# Reading the interface of a minibinder and a DUF4352 protein

The starting design is a 64-residue minibinder that lays its strands against a DUF4352 domain-containing protein from Eubacteriales.

Target: MERGERRRRLRALAALFFALLLAGCSRTKNVQAQAGEAVSTALFDFTVADPRTLDAYAGVEIPDGQKLVAMQLTVTNTSDQTYTMFSEDFQIQWGGGAEDFGPCLAAVDDTMLPYGYELAPGASRSGAMLALVPADCTALTVAYQEQNAAGRRVAAYFVEVPL

Starting design: MELRSKGLYVRAFEGWNDRWKIRIVGFDEDGKVTFVLILDFSDEEEFEKYAEIIFSYFEELLKQ

Co-folded model of the target and the binder:
């Protein structure tokens, strides 16, 4: 076996071993928080605040049996690199069933957070986050799932929001 | 895995509810989203296969 090929094999085995160790020690961290609390992830902090039920919102239809909730989401990039935030990464949950969750609404004006935005290190962005929930809903959860560099889930953050 | 260059963003990740996703997002010069494509898989092996194909393509593109 030539020296260069042995070195490549050793590097490949070390990388595989390290990846297997990470997978074997990996477990999902679940964090519970309340509206108004700053929630710290590995890359950013976020706060969900000021929940309110709206009777109407320009550009949004409210189906029968549902109601419209608005919240303020603030995101601060706490990492040392530019981070792209996607509003769809915040899931709205109102129960434990297979149909008891959904996305926030797409932005229809400039007061709502857009689908995607960049945050320079230390930068913050705040905007409205709207959701349609069942009309009888008295609380919801805003959930964020965090992945490692390989895209595997390592943490989940759940913000309880009374309505 | 995540790639972002020249108005294009690609990420492959584990989603909620045992779903695996590949998200491809386009941005214009003003930073506004121009398109979103989400591939959603229930089968992890299929997800990994398409993630490899898509990321190999975009990694090659970024070398230009």

Target residues are always identified as such; all others belong to the binder. On the second strand, E14 and G15 make backbone hydrogen bonds around target Q145, while W16 nestles among target Q91, A143, Y144, Q145, A156 and F158. Y9, V25 and F27 cover target F86, and R23 forms salt bridges with target E88 and D89.

All structures and effects here come from computation, not experiment. Each new design is built from, and compared with, the best so far, called the working design.

## R23E+I38M

Is there any binding benefit from R23E+I38M? No benefit is predicted, and no harm, so neither mutation is kept. Reversing the charge at third-strand position 23 removes its salt bridges, while M38 only grazes target E88. However, E23 hydrogen-bonds to target Y115 and R11 takes over the pairing with target D89, which may compensate.

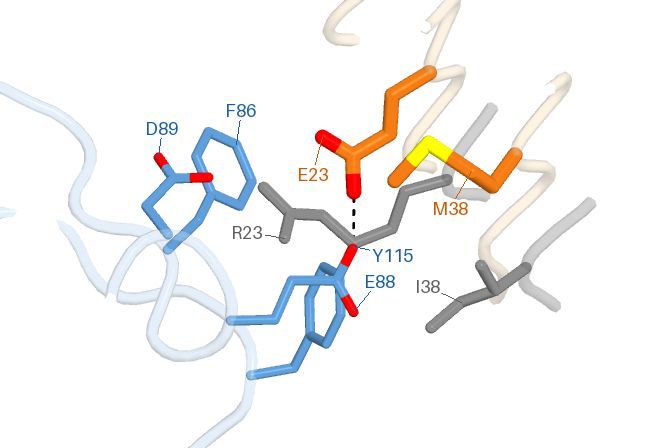
R23E+I38M near target F86, E88, D89 and Y115, with old side chains gray, new ones orange and target residues blue. Throughout, dashed lines are the polar contacts of just the one model drawn; the description keeps to bonds found in a majority of the models.

## R11E+F27E

Would R11E+F27E be worth keeping? Not especially; predicted binding barely changes. Position 11 loses its hydrogen bond to target Q147, and position 27 leaves target F86 to sit near a like charge, target E118. The binder shifts, bringing V36 onto target F86 and I38 onto target E88, perhaps offsetting the losses.

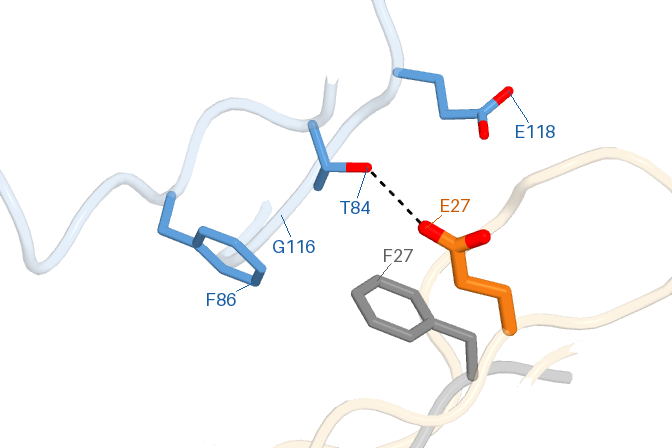
F27E beside target T84, F86, G116 and E118.

## G15Q+N17Y+R23K

Does G15Q+N17Y+R23K bind less well than the working design? Yes, far less well, by prediction. The original residues engage target Q145, F101 and the E88/D89 pair, respectively. The variant cannot be placed reliably, so contacts cannot show which mutation is responsible.

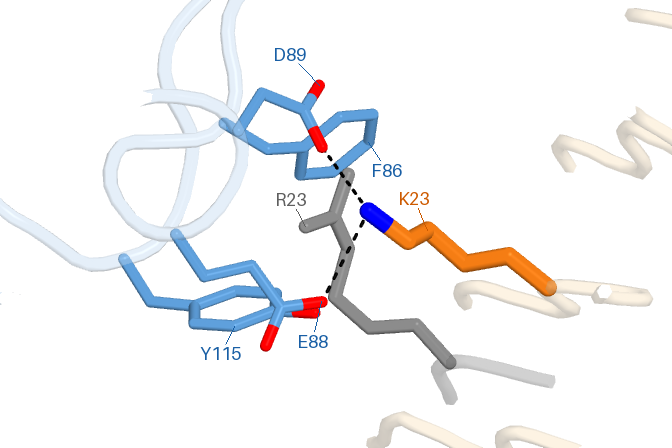
R23K with target F86, E88, D89 and Y115.

## N17L+W20Q+E44W

What is the likely effect of N17L+W20Q+E44W? Likely a loss in binding. Loop position 17 still touches target F101, but helix position 44 trades its salt bridge with target R152 for packing, and position 20 loses its faint touch there. That arginine may prefer an acidic partner, though E44W is not tested alone.

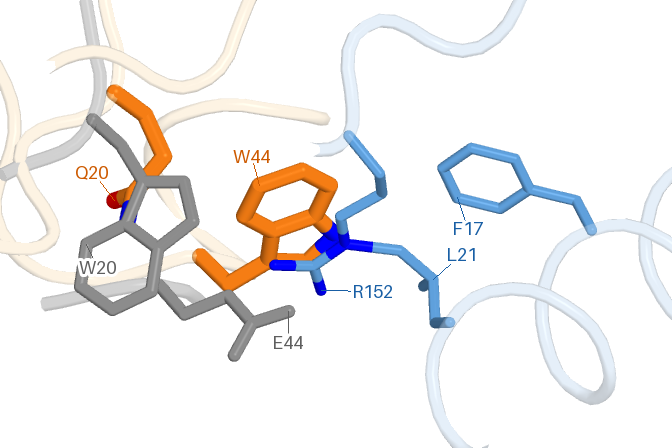
E44W and W20Q with target F17, L21 and R152.

## Y9N+F47W

Does Y9N+F47W strengthen, weaken or preserve binding? It strengthens it, by this estimate, and both mutations enter the working design. The smaller N9 keeps contact with target F86 but releases target T84, while W47 on the helix brushes target A150 and R152. R11 gains a salt bridge with target D89, a possible source of the gain that cannot be assigned to either mutation.

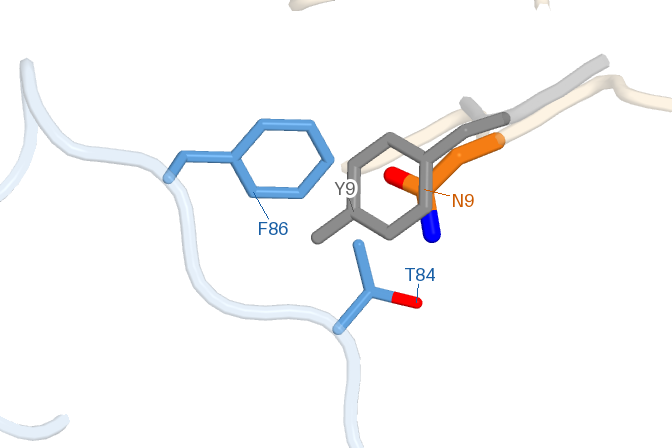
Y9N beside target T84 and F86.

## V33L+W47E

Does V33L+W47E offer any binding benefit? None; it is a large predicted liability. L33 still meets target Y115, but E47 loses the tryptophan's light contacts. The binder shifts, separating N9 from target F86 and R11 from target D89. A bulky aromatic at 47 may help hold the binder in position.

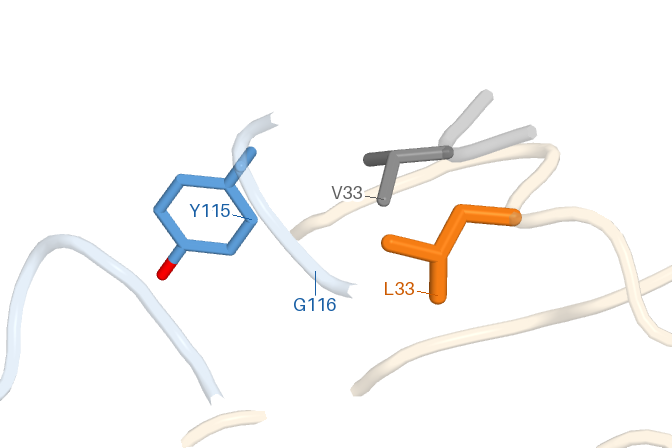
V33L next to target Y115 and G116.

## A12E+G15V+I38R

If adopted, would A12E+G15V+I38R be worth keeping? No, predicted binding declines sharply, and no dependable bound structure emerges. A12 and I38 originally just skim the target, whereas the G15 backbone bonds to target Q145. A branched valine could crowd that close approach, although the new charges could also be responsible.

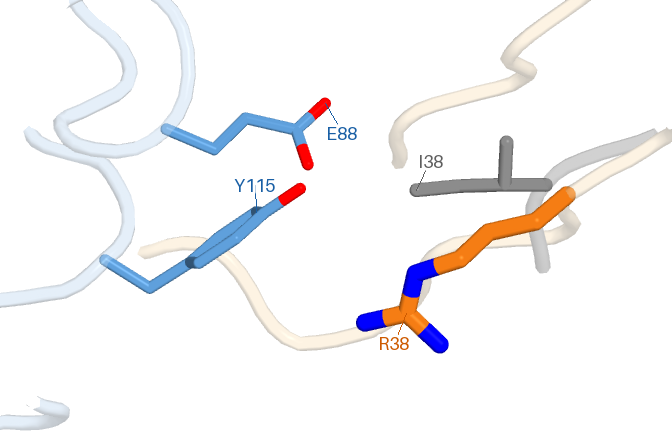
I38R overlaid on the earlier design's pose, near target E88 and Y115.

## R11L+W16Y+F27T

Does R11L+W16Y+F27T bind less well than the working design? Yes, it is predicted to be much weaker, and its placement is uncertain. Leucine cannot replace R11's salt bridge with target D89, tyrosine may underfill W16's site, and threonine offers target F86 less surface than F27. Any of these could matter.

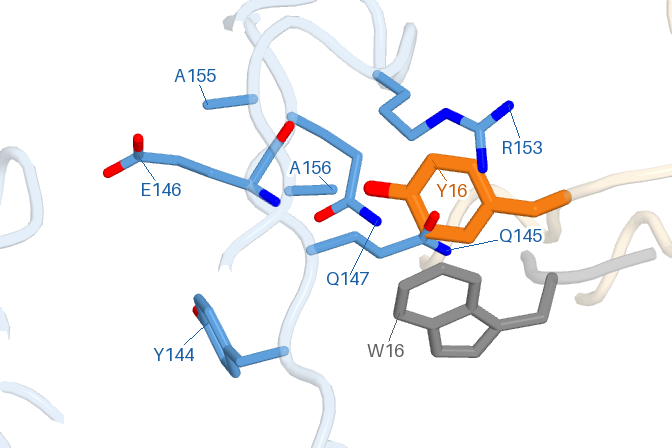
W16Y overlaid on the earlier design's pose, among target residues including Y144, Q145 and A156.

## R4Q+G26W

What is R4Q+G26W likely to do? A gain in binding is predicted, and both mutations are carried forward. R4, on the first strand, has no stable partner in the working design, whereas neutral Q4 hydrogen-bonds to target T84. Position 26 makes no lasting target contact before or after, but neighboring F27 now also reaches target T84 and G116, so W26 might help indirectly.

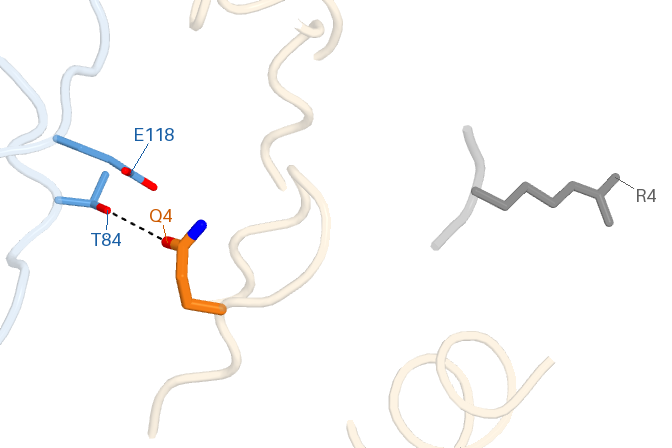
R4Q near target T84 and E118, with the old binder overlaid on the new pose.

## R23Y+E48V

Does R23Y+E48V strengthen, weaken or preserve binding? It weakens it, by this estimate. Y23 rests against target E88 but cannot form arginine's salt bridges, and V48 gives up the helix glutamate's bridge to target R152. Losing charge pairs at both sites, along with G15's hydrogen bond, plausibly explains the decline.

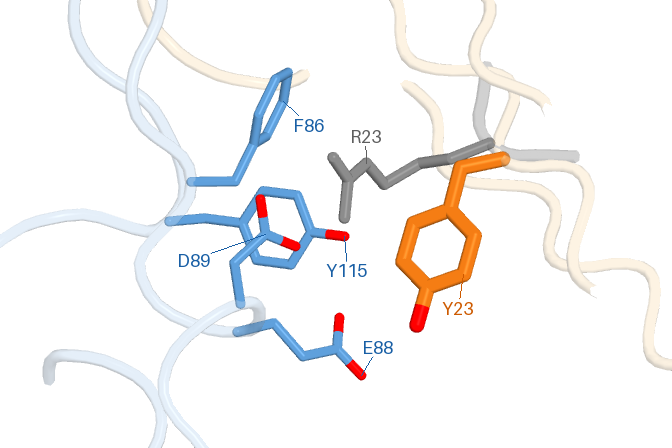
R23Y with target F86, E88, D89 and Y115.

## V25A+V33L

Is there any benefit from V25A+V33L? Neither benefit nor harm is predicted, so the working design stands. A25 still touches target F86, and loop residue L33 still touches target Y115. Both hydrophobic contacts seem tolerant of size, which points toward W47E as the problem in V33L+W47E.

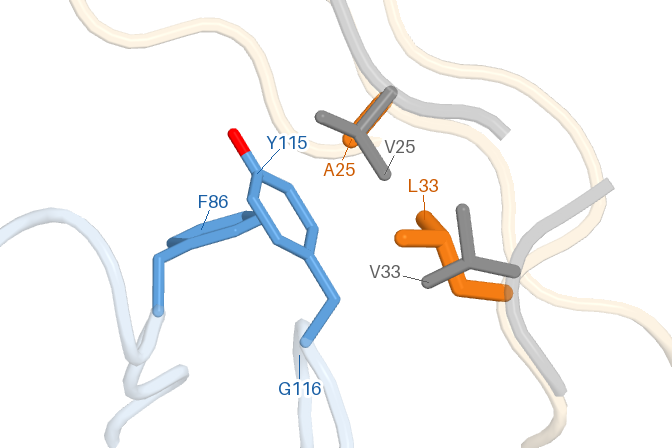
V25A+V33L beside target F86, Y115 and G116.

## E14Q+F27A

Would E14Q+F27A be worth adopting? No, modelled binding declines. Q14 keeps the glutamate's hydrogen bonds but no longer lies against target R152 and R153, perhaps because it lacks the opposite charge. A27 loses the ring's contacts with target T84, F86 and G116. Either loss could contribute.

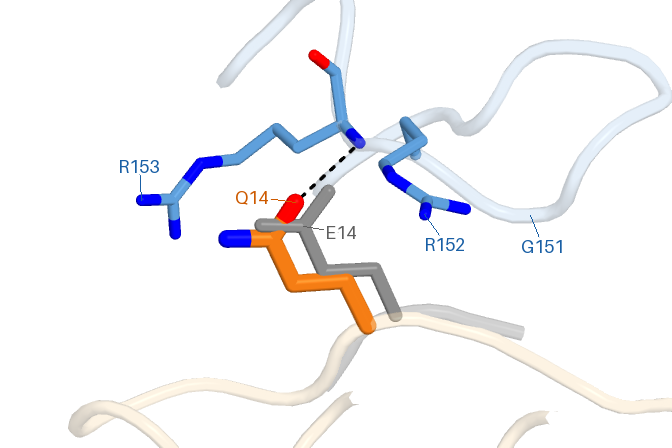
E14Q beside target G151, R152 and R153.

## E14L+G15R

Does E14L+G15R bind less well than the working design? Yes, the predicted drop is large, with no trustworthy placement to inspect. Leucine removes the acid beside target R152 and R153, while arginine adds bulk where glycine approaches target Q145. Together they may disrupt this strand's backbone bonding.

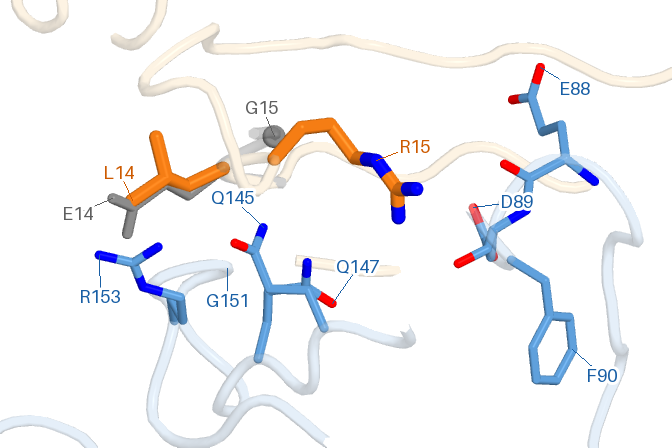
E14L+G15R overlaid on the earlier design's pose, with target residues including D89, Q145, Q147 and R153.

## R11T+E14T

What is the likely effect of R11T+E14T? Likely a loss in binding. T11 gives up the salt bridge with target D89. T14 retains backbone bonds to target Q145, Q147 and G151 but loses contact with target R152 and R153, again suggesting that the side chain matters here too.

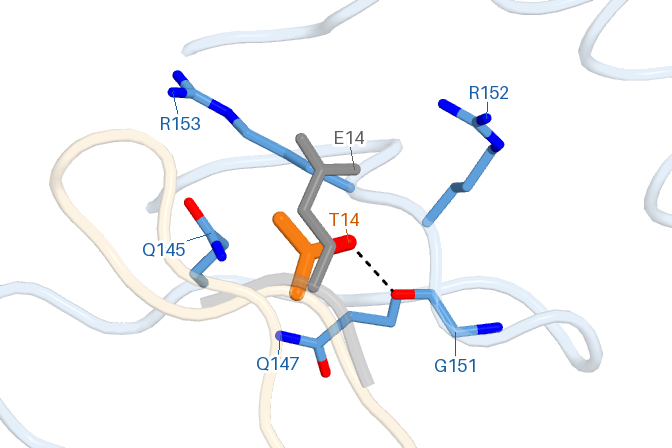
E14T near target Q145, Q147, G151, R152 and R153, with the old binder overlaid on the new pose.

## A12E+R23Q

Does A12E+R23Q strengthen, weaken or preserve binding? It weakens it greatly, by this estimate, leaving the bound arrangement unresolved. Glutamine cannot form R23's salt bridges with target E88 and D89, yet R23E+I38M tolerates their loss. Suspicion therefore falls on E12, which puts a larger, charged group near target G151.

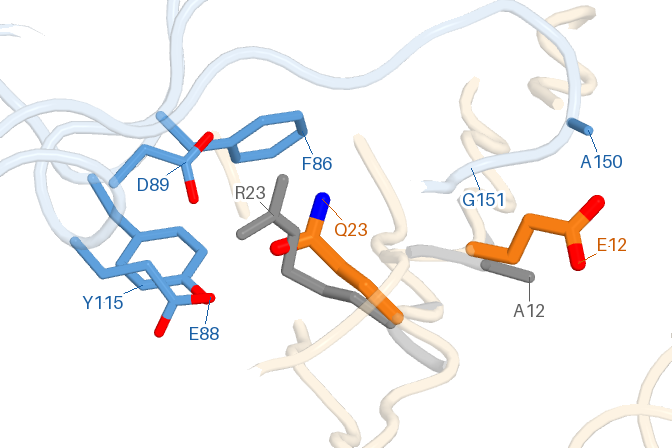
A12E+R23Q overlaid on the earlier design's pose, with target residues including E88, D89 and G151.

## V36K+I38R+F58Y

Does V36K+I38R+F58Y bring any binding benefit? Yes, a predicted benefit, and all three mutations are kept. On the fourth strand, R38 turns a glancing contact into a salt bridge with target E88, and K36 preserves valine's contact with target Y115. Helix position 58 stays out of the interface. The new bridge is the likeliest explanation, though no design isolates it.

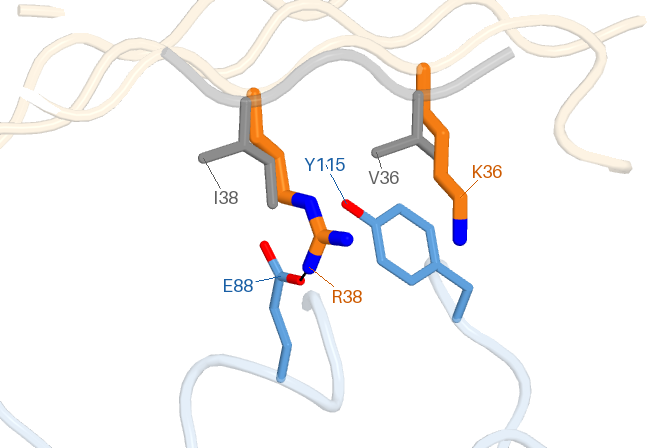
I38R and V36K beside target E88 and Y115.

## What this target wants

The best design overall carries R4Q+Y9N+G26W+V36K+I38R+F47W+F58Y. Its interface is confidently modelled, and it is predicted to bind far better than the start.

Final design: MELQSKGLNVRAFEGWNDRWKIRIVWFDEDGKVTFKLRLDFSDEEEWEKYAEIIFSYYEELLKQ

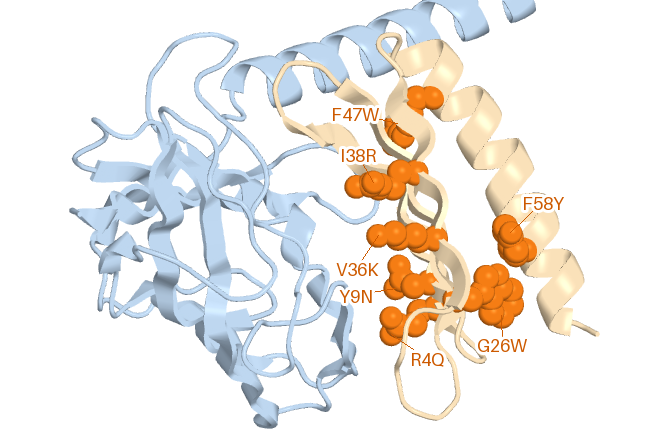
The final complex, with the target pale blue, the binder pale orange and side chains that differ from the start as orange spheres.

The predictions favor a second strand that bonds closely through its backbone, with glutamate at 14 beside target R153, glycine at 15 and tryptophan at 16. They also favor matched charges: arginines at 23 and 38 for the acidic patch at target E88 and D89, and glutamates at 44 and 48 for target R152. Q4 supplies a neutral hydrogen-bonding partner for target T84, while hydrophobic residues at 25, 27 and 33 cover target F86 and Y115. R23 and F27 appear replaceable when other contacts compensate.

The predictions argue against enlarging G15, replacing E14 or W16, and putting glutamate at 12 or 47. Because every design combines mutations, these preferences remain inferences, best supported where the pattern repeats, as at 12, 14 and 15.